# Editing a minibinder against the toxin RelE

The target is the bacterial addiction module toxin RelE.

Target sequence: MKAWGVQIGQSAARKLRKLDPQITRELLLYVQGVADSGNPRSKGKPLEGDMAGLWRYRVRDWRVIVLIEDHIITITVIDVGHRSEIYRK

Starting binder, 86 residues: MDDKEILKKILKEFQKIAEEFAPKGYDFKFKIKGNKLLVEDKKGVIATINVKALLRQYKSNKDGSALYFHLRIILEIFAEQAKKEQ

Here is the predicted structure of the unmutated complex.
Amino acid sequence: MKAWGVQIGQSAARKLRKLDPQITRELLLYVQGVADSGNPRSKGKPLEGDMAGLWRYRVRDWRVIVLIEDHIITITVIDVGHRSEIYRK
Amino acid sequence: MDDKEILKKILKEFQKIAEEFAPKGYDFKFKIKGNKLLVEDKKGVIATINVKALLRQYKSNKDGSALYFHLRIILEIFAEQAKKEQ
């Protein structure tokens, strides 16, 4: 079982600072739980198109966008967002 | 440096970083449970770090600076949010 590490990108960190503390705790512990499973792709789905190469987890009504880098055994949180955001098209 | 010495160095630096938040009223603690290091605040666990991952990341960066940077990010997030609750 590979020991996956978790990192937080600056953009994601800025958003996480603004969230309700319970939500932030839940999102980060979820990602750490996936890392601890040894298979970061056991949950979530790959993103396509302009975001190809990234992965998405769903945590209740929240999305967590990550980069999974197998060669350094690291999951980096790139972005977080609520599914009710106005980006819909 | 062997793994035990590396781990001691990492934990010492983690303690130093956590102490920077003590004057602001935050008491961040570390516990080893099985093969994981737990990072806690007064409300519970805010992060878990696999010990093997910790050592691997230290060795790949030669000085551990990336590990310390990411711990600071985590602690700053929770400290900043607690300030807003005042």
């Amino acid at each position: 079982m590979k020991a996956w590490g978790v990192q937080i990108g600056q953009s994601a960190a800025r958003k996480l600072r603004k969230l309700d503390p319970q939500i932030t705790r839940e999102l980060l512990l979820y990602v750490q739980g996936v890392a601890d499973s040894g298979n970061p792709r056991s949950k979530g789905k790959p993103l396509e198109g302009d975001m190809a190469g990234l992965w998405r987890y769903r945590v209740r009504d929240w999305r967590v966008i990550v980069l999974i880098e197998d060669h350094i055994i690291t999951i980096t949180v790139i972005d977080v967002g609520h599914r009710s955001e106005i980006y819909r098209k | 440096m062997d793994d035990k010495e590396i781990l001691k160095k990492i934990l010492k630096e983690f303690q130093k970083i956590a102490e920077e938040f003590a004057p602001k009223g935050y008491d961040f603690k570390f516990k080893i449970k099985g093969n994981k290091l737990l990072v806690e605040d007064k409300k519970g666990v805010i992060a878990t770090i696999n010990v093997k991952a910790l050592l691997r990341q230290y060795k790949s960066n030669k000085d551990g600076s990336a590990l310390y940077f990411h711990l600071r990010i985590i602690l700053e997030i929770f400290a900043e949010q607690a300030k807003k609750e005042q």

Every structure and outcome here is a computed prediction, with no binding measurements behind it.

## The third helix and the strands

The first variant, H70V, is predicted to be severely detrimental to affinity. In the starting design, our first baseline, H70 on the binder's third helix lies against target Q7 and hydrogen-bonds to it. The variant yields no reliable pose, but valine cannot hydrogen-bond through its side chain, so the site may need a polar group.

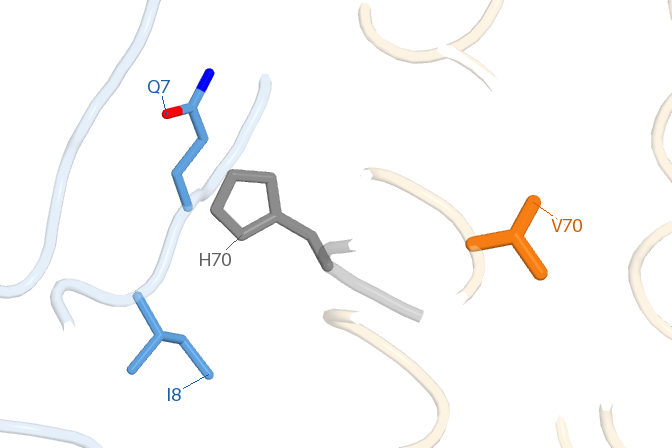
H70V laid onto the earlier pose near target Q7 and I8, with the old side chain gray, the new one orange and target residues blue. These views use one predicted model apiece and draw its polar contacts as dashes; the text goes by what most predictions agree on, which may be fewer bonds.

For D41E, the predicted effect on binding is strongly unfavorable. D41, on the binder's second strand, forms a salt bridge with target R25, and with glutamate the complex cannot be placed with confidence. The charge is unchanged, so the extra methylene may be hard to accommodate.

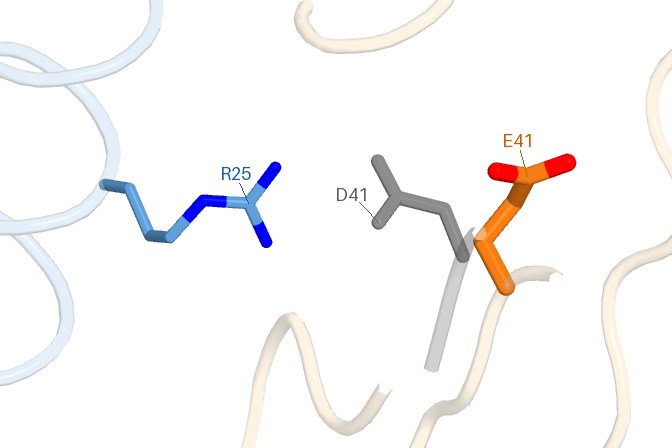
D41E laid onto the earlier pose beside target R25.

A66E/Q81G probably leaves the binder holding the target more tightly, and it becomes the baseline. Both edits are in the third helix, where position 66 has no persistent target contact before or after. Q81 hydrogen-bonds to target T24 and the backbone of L16 and L19, and rests on P21; glycine only grazes P21. Meanwhile binder G44 gains a backbone hydrogen bond to target R25, and binder I77 reaches target I8. Removing the glutamine may let the binder settle differently, though neither edit is tested alone.

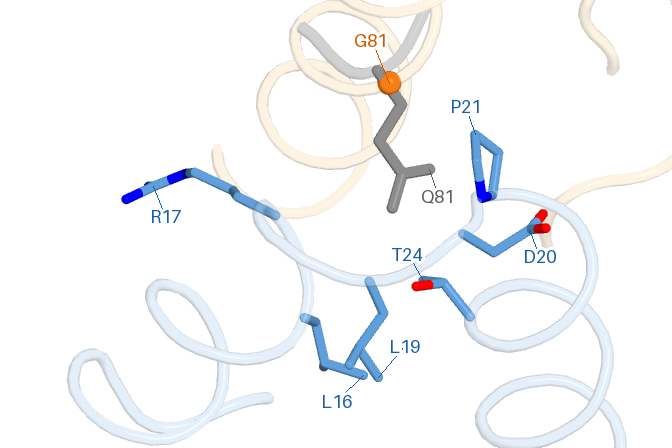
Q81G beside target L16, R17, L19, D20, P21 and T24.

With H70N/E76D/K84R, the binder is expected to grip more tightly still, and these third-helix edits are carried forward too. N70 stays against target Q7 but now hydrogen-bonds to the backbone of V6 and I8. An amide both donates and accepts, which suits the exposed edge of a strand and fits the polar requirement suggested by H70V. D76 keeps the salt bridge to target R17, and R84 lies against target K18, where the lysine had no lasting contact. The credit belongs to the set.

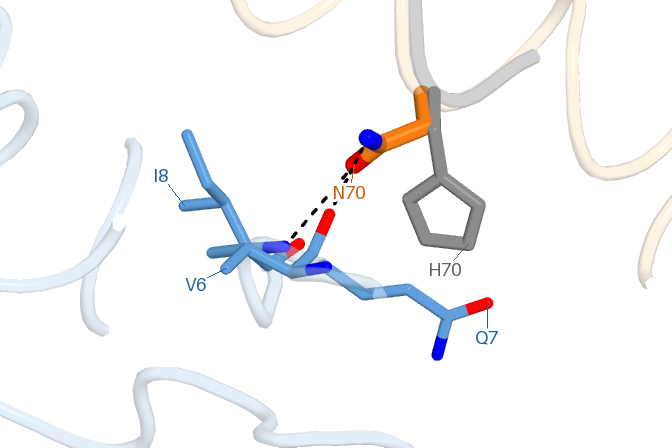
H70N beside target V6, Q7 and I8.

One would expect V45I/Q57M/E85Q to bind about as tightly as the baseline, which stays. On the binder's third strand, V45 only brushes target R25 and L29, while I45 makes a backbone hydrogen bond to R25. In the second helix, Q57 skims target G5 and T74, whereas methionine settles on Q7. Position 85, in the third helix, holds no contact either way. The new contacts bring no evident net benefit.

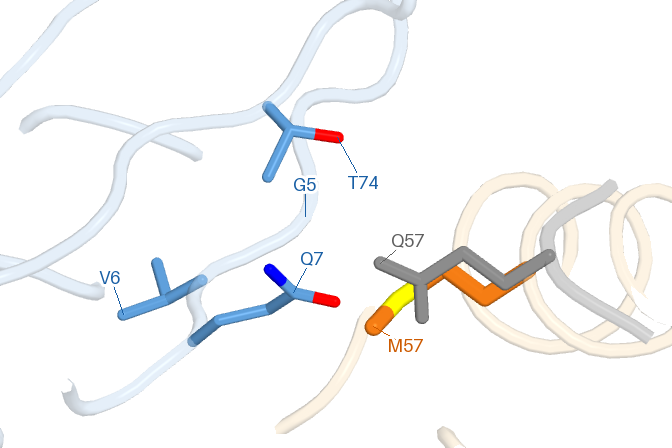
Q57M among target G5, V6, Q7 and T74.

For V45I alone, no real effect on affinity is expected, and it is not kept. The backbone hydrogen bond to target R25 reappears, and binder R84 gains one to the backbone of target R17. A main-chain bond needs no particular side chain, so isoleucine may offer little over valine.

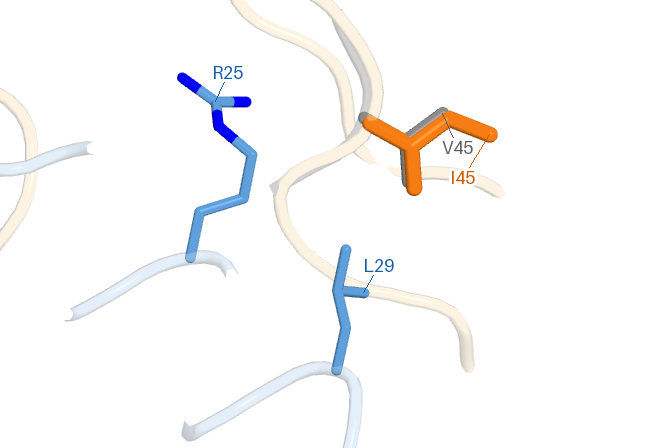
V45I near target R25 and L29.

## The target's helical face

The prediction for I77Y is strongly unfavorable. I77, on the binder's third helix, nestles against target I8, A13, L16 and R17, and tyrosine gives no trustworthy pose. I suspect this largely nonpolar patch fits a compact aliphatic group and has no room for a phenol ring.

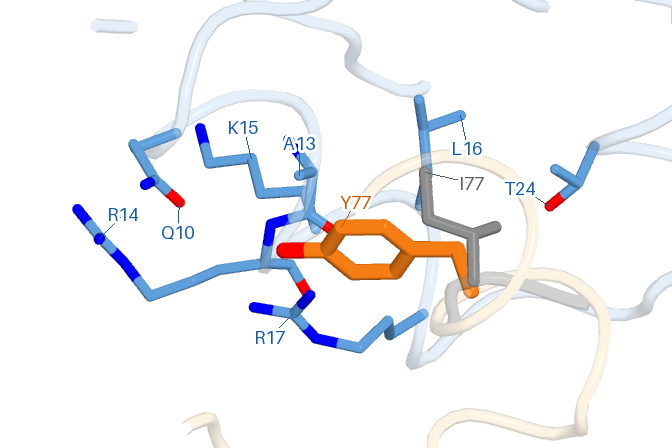
I77Y laid onto the earlier pose among target Q10, A13, R14, K15, L16, R17 and T24.

A47E probably leaves the binder far weaker. A47, on the third strand, makes only glancing contact with target L29, and the variant has no dependable pose. A light contact can still mark a tight space: glutamate would plausibly force bulk and charge against the leucine.

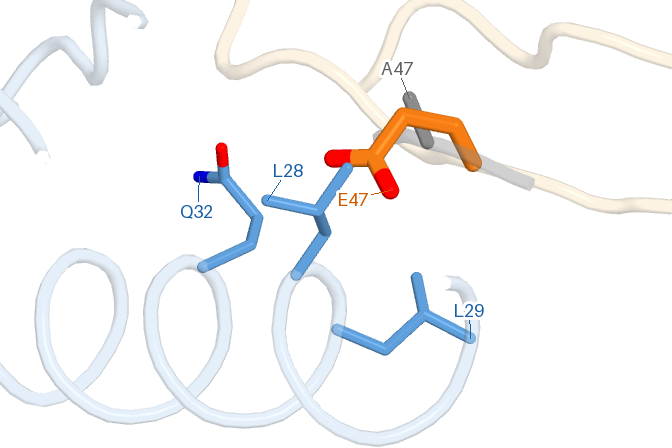
A47E laid onto the earlier pose near target L28, L29 and Q32.

Once E66K/D76N/R84H is made, the binder should grip about as tightly as the baseline, which is retained. Position 66 loses a faint contact with target Q7, N76 gives up the salt bridge and only grazes target R17, and H84 leaves target K18. Apparently these contacts matter little, unless the edits offset one another.

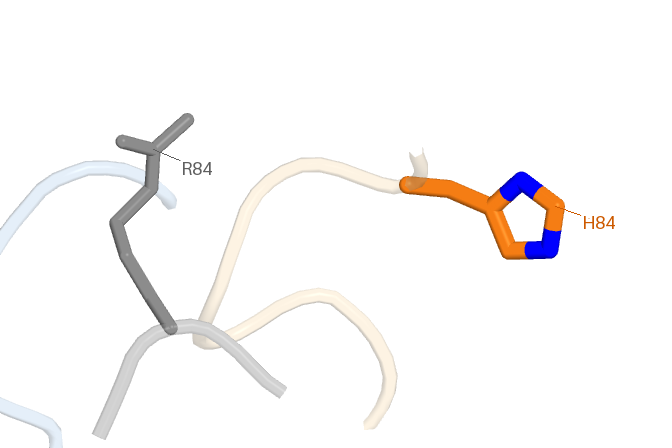
R84H with the old binder laid onto the new pose and no target residue close enough to be drawn.

One would expect D76G, too, to bind about as well as the baseline, and it is set aside. The salt bridge to target R17 gives way to a marginal contact, while binder R84 hydrogen-bonds to that residue's backbone. The bridge looks dispensable, perhaps because water competes well for these charges.

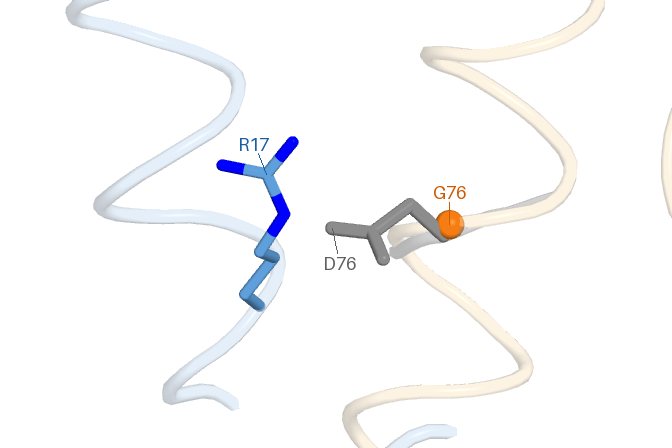
D76G beside target R17.

## The target's strands and the neighboring helix

The predicted effect of R56M on affinity is severely detrimental. From the binder's second helix, R56 hydrogen-bonds to the backbone of target A3 and I73 and lies against that isoleucine. No convincing pose emerges with methionine. It offers a long, flexible chain but no hydrogen-bond donors, suggesting that the guanidinium is what anchors this end.

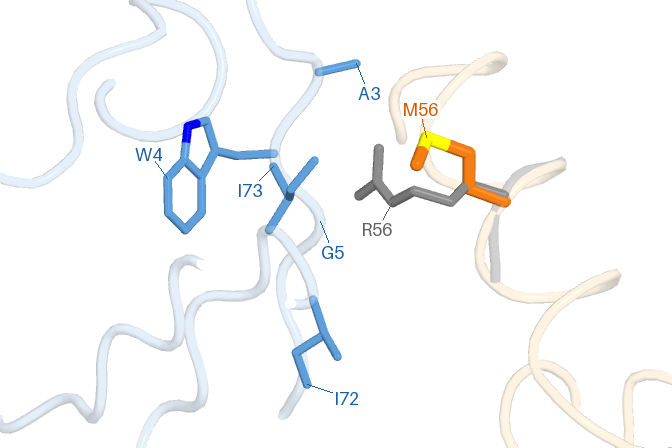
R56M laid onto the earlier pose near target A3, W4, G5, I72 and I73.

K36R/F78N is predicted to be unfavorable for binding and is dropped. On the binder's second strand, R36 preserves the lysine's salt bridge to target D36 and adds packing against it. In the third helix, F78 covers target T24, R25 and L28, whereas asparagine only skims the last two. Gains elsewhere, including binder I46 against target R25 and I77 against T24, do not compensate. Losing the ring's nonpolar surface is the likelier cause, though the edits are not separated.

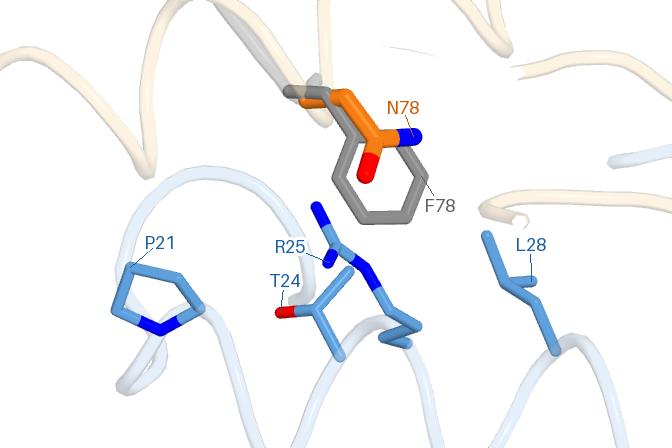
F78N beside target P21, T24, R25 and L28.

## The third strand and the end of the third helix

I49M probably makes the binder hold the target more tightly, and it becomes the baseline. This third-strand position only brushes target Q32 with either side chain, so local contacts do not explain the gain. Farther away, binder R84 picks up hydrogen bonds to the backbone of target R17 and L19. Methionine may subtly alter how the binder packs and sits, but that is conjecture.

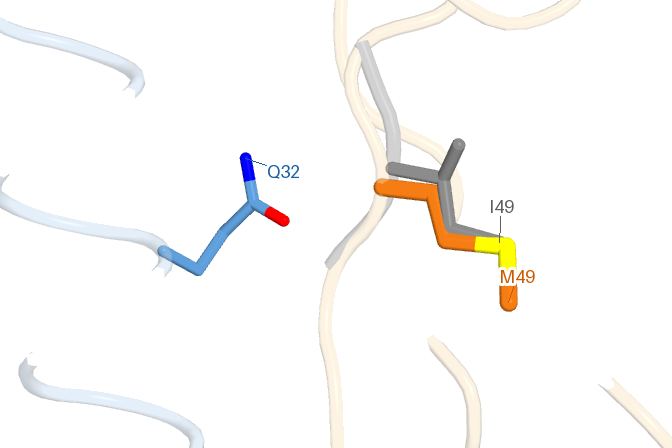
I49M near target Q32.

With T48Q/F69L/I77S, the binder is expected to grip far more loosely than the baseline. T48, on the third strand, lightly touches target L29 and Q32, and F69, on the third helix, grazes target Q10. I77 has the substantial contacts, with target A13, L16 and R17. There is no reliable pose to inspect, but serine would leave that patch poorly covered. Together with I77Y, this suggests a need for a medium-sized hydrophobe, although the other edits may contribute.

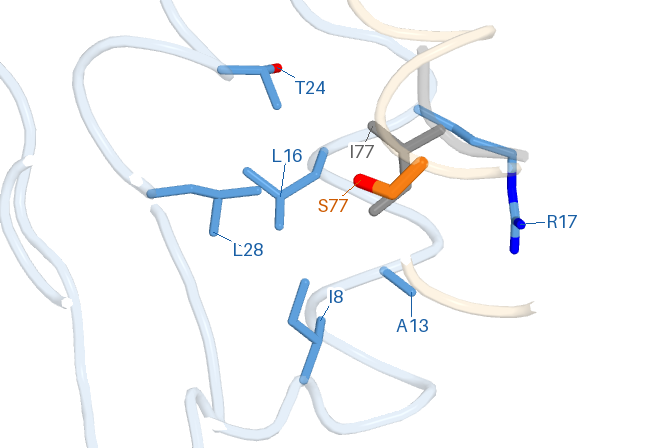
I77S laid onto the earlier pose among target I8, A13, L16, R17, T24 and L28.

One would expect V45G/T48Q/N50L, all on the third strand, to bind more weakly than the baseline. G45 makes a backbone hydrogen bond to target R25. Q48 trades light contacts for a backbone hydrogen bond to target Q32 and a hydrogen bond to D36. L50 keeps the asparagine's contact with target A3 and also reaches D36, while binder D41 bridges to R25. These richer contacts do not account for the loss; glycine may loosen the strand, or leucine may sit poorly beside a carboxylate.

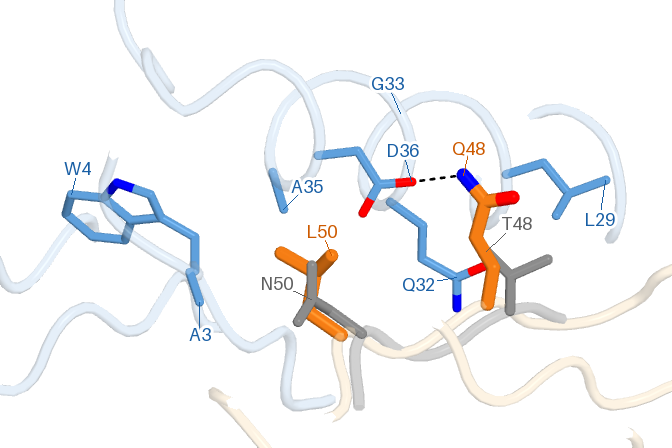
N50L and T48Q near target A3, W4, L29, Q32, G33, A35 and D36.

The expected effect of V45Q/Q57R/E85I on affinity is detrimental. Q45 makes the backbone bond to target R25 and leans on L29, and R57 turns a faint contact with target T74 into a hydrogen bond. I85 stays against target P21 while removing a negative charge near target D20, and the bridge from binder D41 to R25 appears again. All this looks helpful, so the contacts leave the result unexplained.

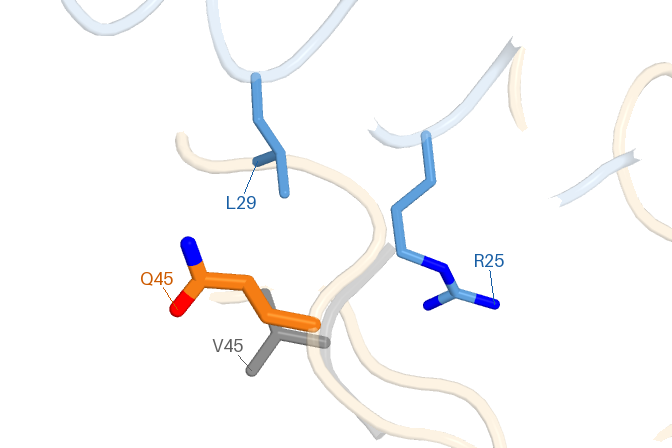
V45Q beside target R25 and L29.

For E80R/G81A/R84M, near the end of the third helix, the predicted effect is strongly unfavorable. E80 rests against target R17, whereas arginine hydrogen-bonds to its backbone and meets P21. A81 presses on target P21, Q22 and R25, where glycine just brushed P21. M84 also meets P21, giving up the arginine's contact with K18 and its bonds to the backbone of R17 and L19.

The whole pose shifts. Binder F69 and I73 reach target A13, and R56 bonds to the backbone of target I72, but binder A53 leaves target A3 and I77 loses A13 and L16. Crowding around P21 may lever the helix off its seat, though no single edit can be blamed.

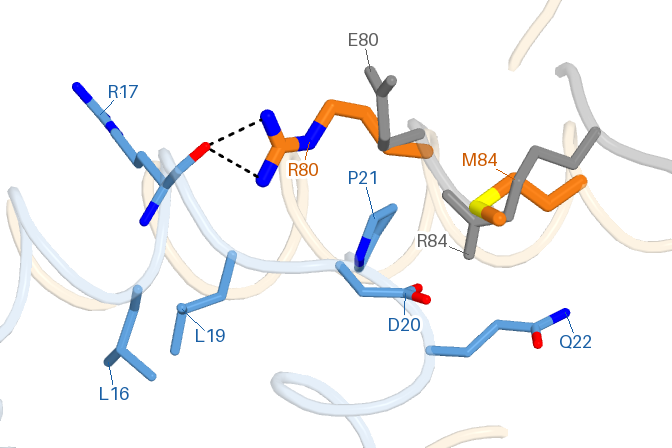
R84M and E80R, with the old binder laid onto the new pose, near target L16, R17, L19, D20, P21 and Q22.

## The first and third helices

K8E/E19D probably leaves binding about as tight as before, and the baseline stands. Both positions lie on the binder's first helix and make no sustained target contact before or after, which presumably explains why even a charge reversal is tolerated.

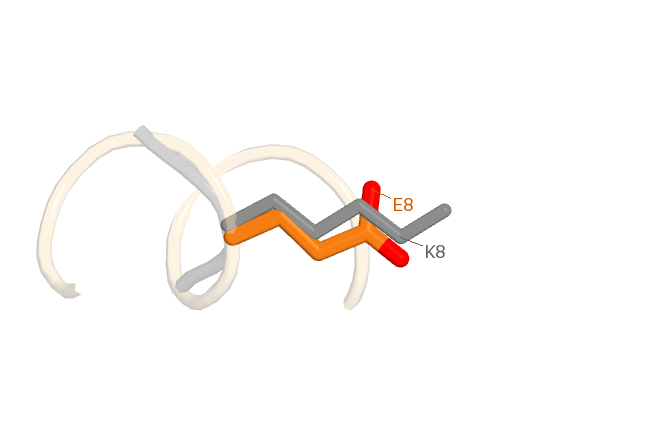
K8E, with no target residue close enough to be drawn.

Once V45L/I73T is made, the binder is expected to grip about as tightly as the baseline, so neither edit is kept. L45 makes the backbone bond to target R25 and rests on L29, and binder D41 bridges to R25. On the binder's third helix, T73 keeps the isoleucine's contact with target I8 and adds a hydrogen bond to Q10. Threonine's similar branched shape may make it an even trade.

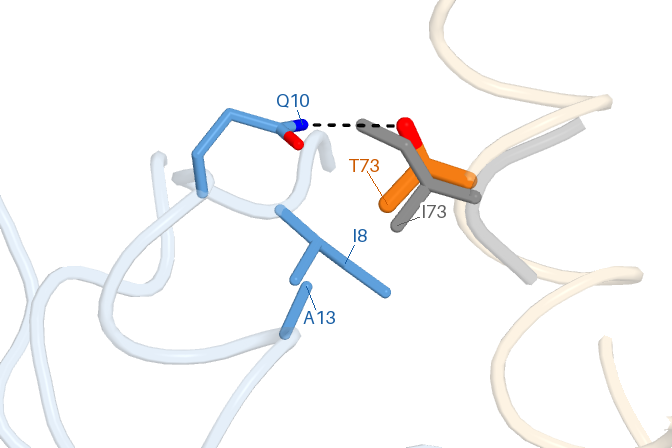
I73T beside target I8, Q10 and A13.

## What RelE wants from a binder

The best design carries I49M/A66E/H70N/E76D/Q81G/K84R. It has a confidently modelled interface and is predicted to bind far better than the start.

Final sequence: MDDKEILKKILKEFQKIAEEFAPKGYDFKFKIKGNKLLVEDKKGVIATMNVKALLRQYKSNKDGSELYFNLRIILDIFAEGAKREQ

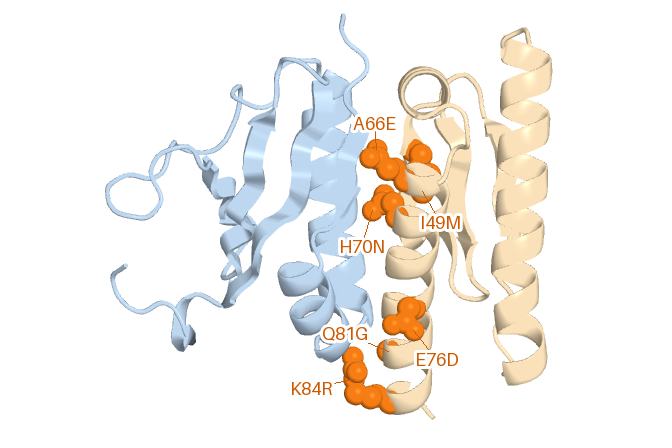
The whole final complex, with the target pale blue, the binder pale orange and side chains that differ from the start as orange spheres.

The predictions favor a binder whose third helix lays nonpolar side chains on the target's helices: isoleucine at 77 against A13, L16 and R17, and probably an aromatic ring at 78 over T24, R25 and L28. They also favor polar anchors on exposed target backbone, with binder R56 reaching A3 and I73, and binder N70 reaching V6 and I8. Around these, binder K36 pairs with target D36, and binder N50 and A53 cover target A3.

Near target P21, the favored combination is glycine at binder 81 and arginine at 84, although the arginine's contacts appear dispensable in one variant. Methionine is preferred to isoleucine at binder 49, for unclear reasons. There is latitude at binder 76, at 73 for threonine, at 45 for isoleucine or leucine, and at the first-helix positions tried.

The predictions argue against removing hydrogen-bonding groups at binder 56 or 70, making 77 bulky or small and polar, placing glutamate at 41 or 47, and crowding target P21. Extra contacts at the margins do not by themselves bring tighter predicted binding.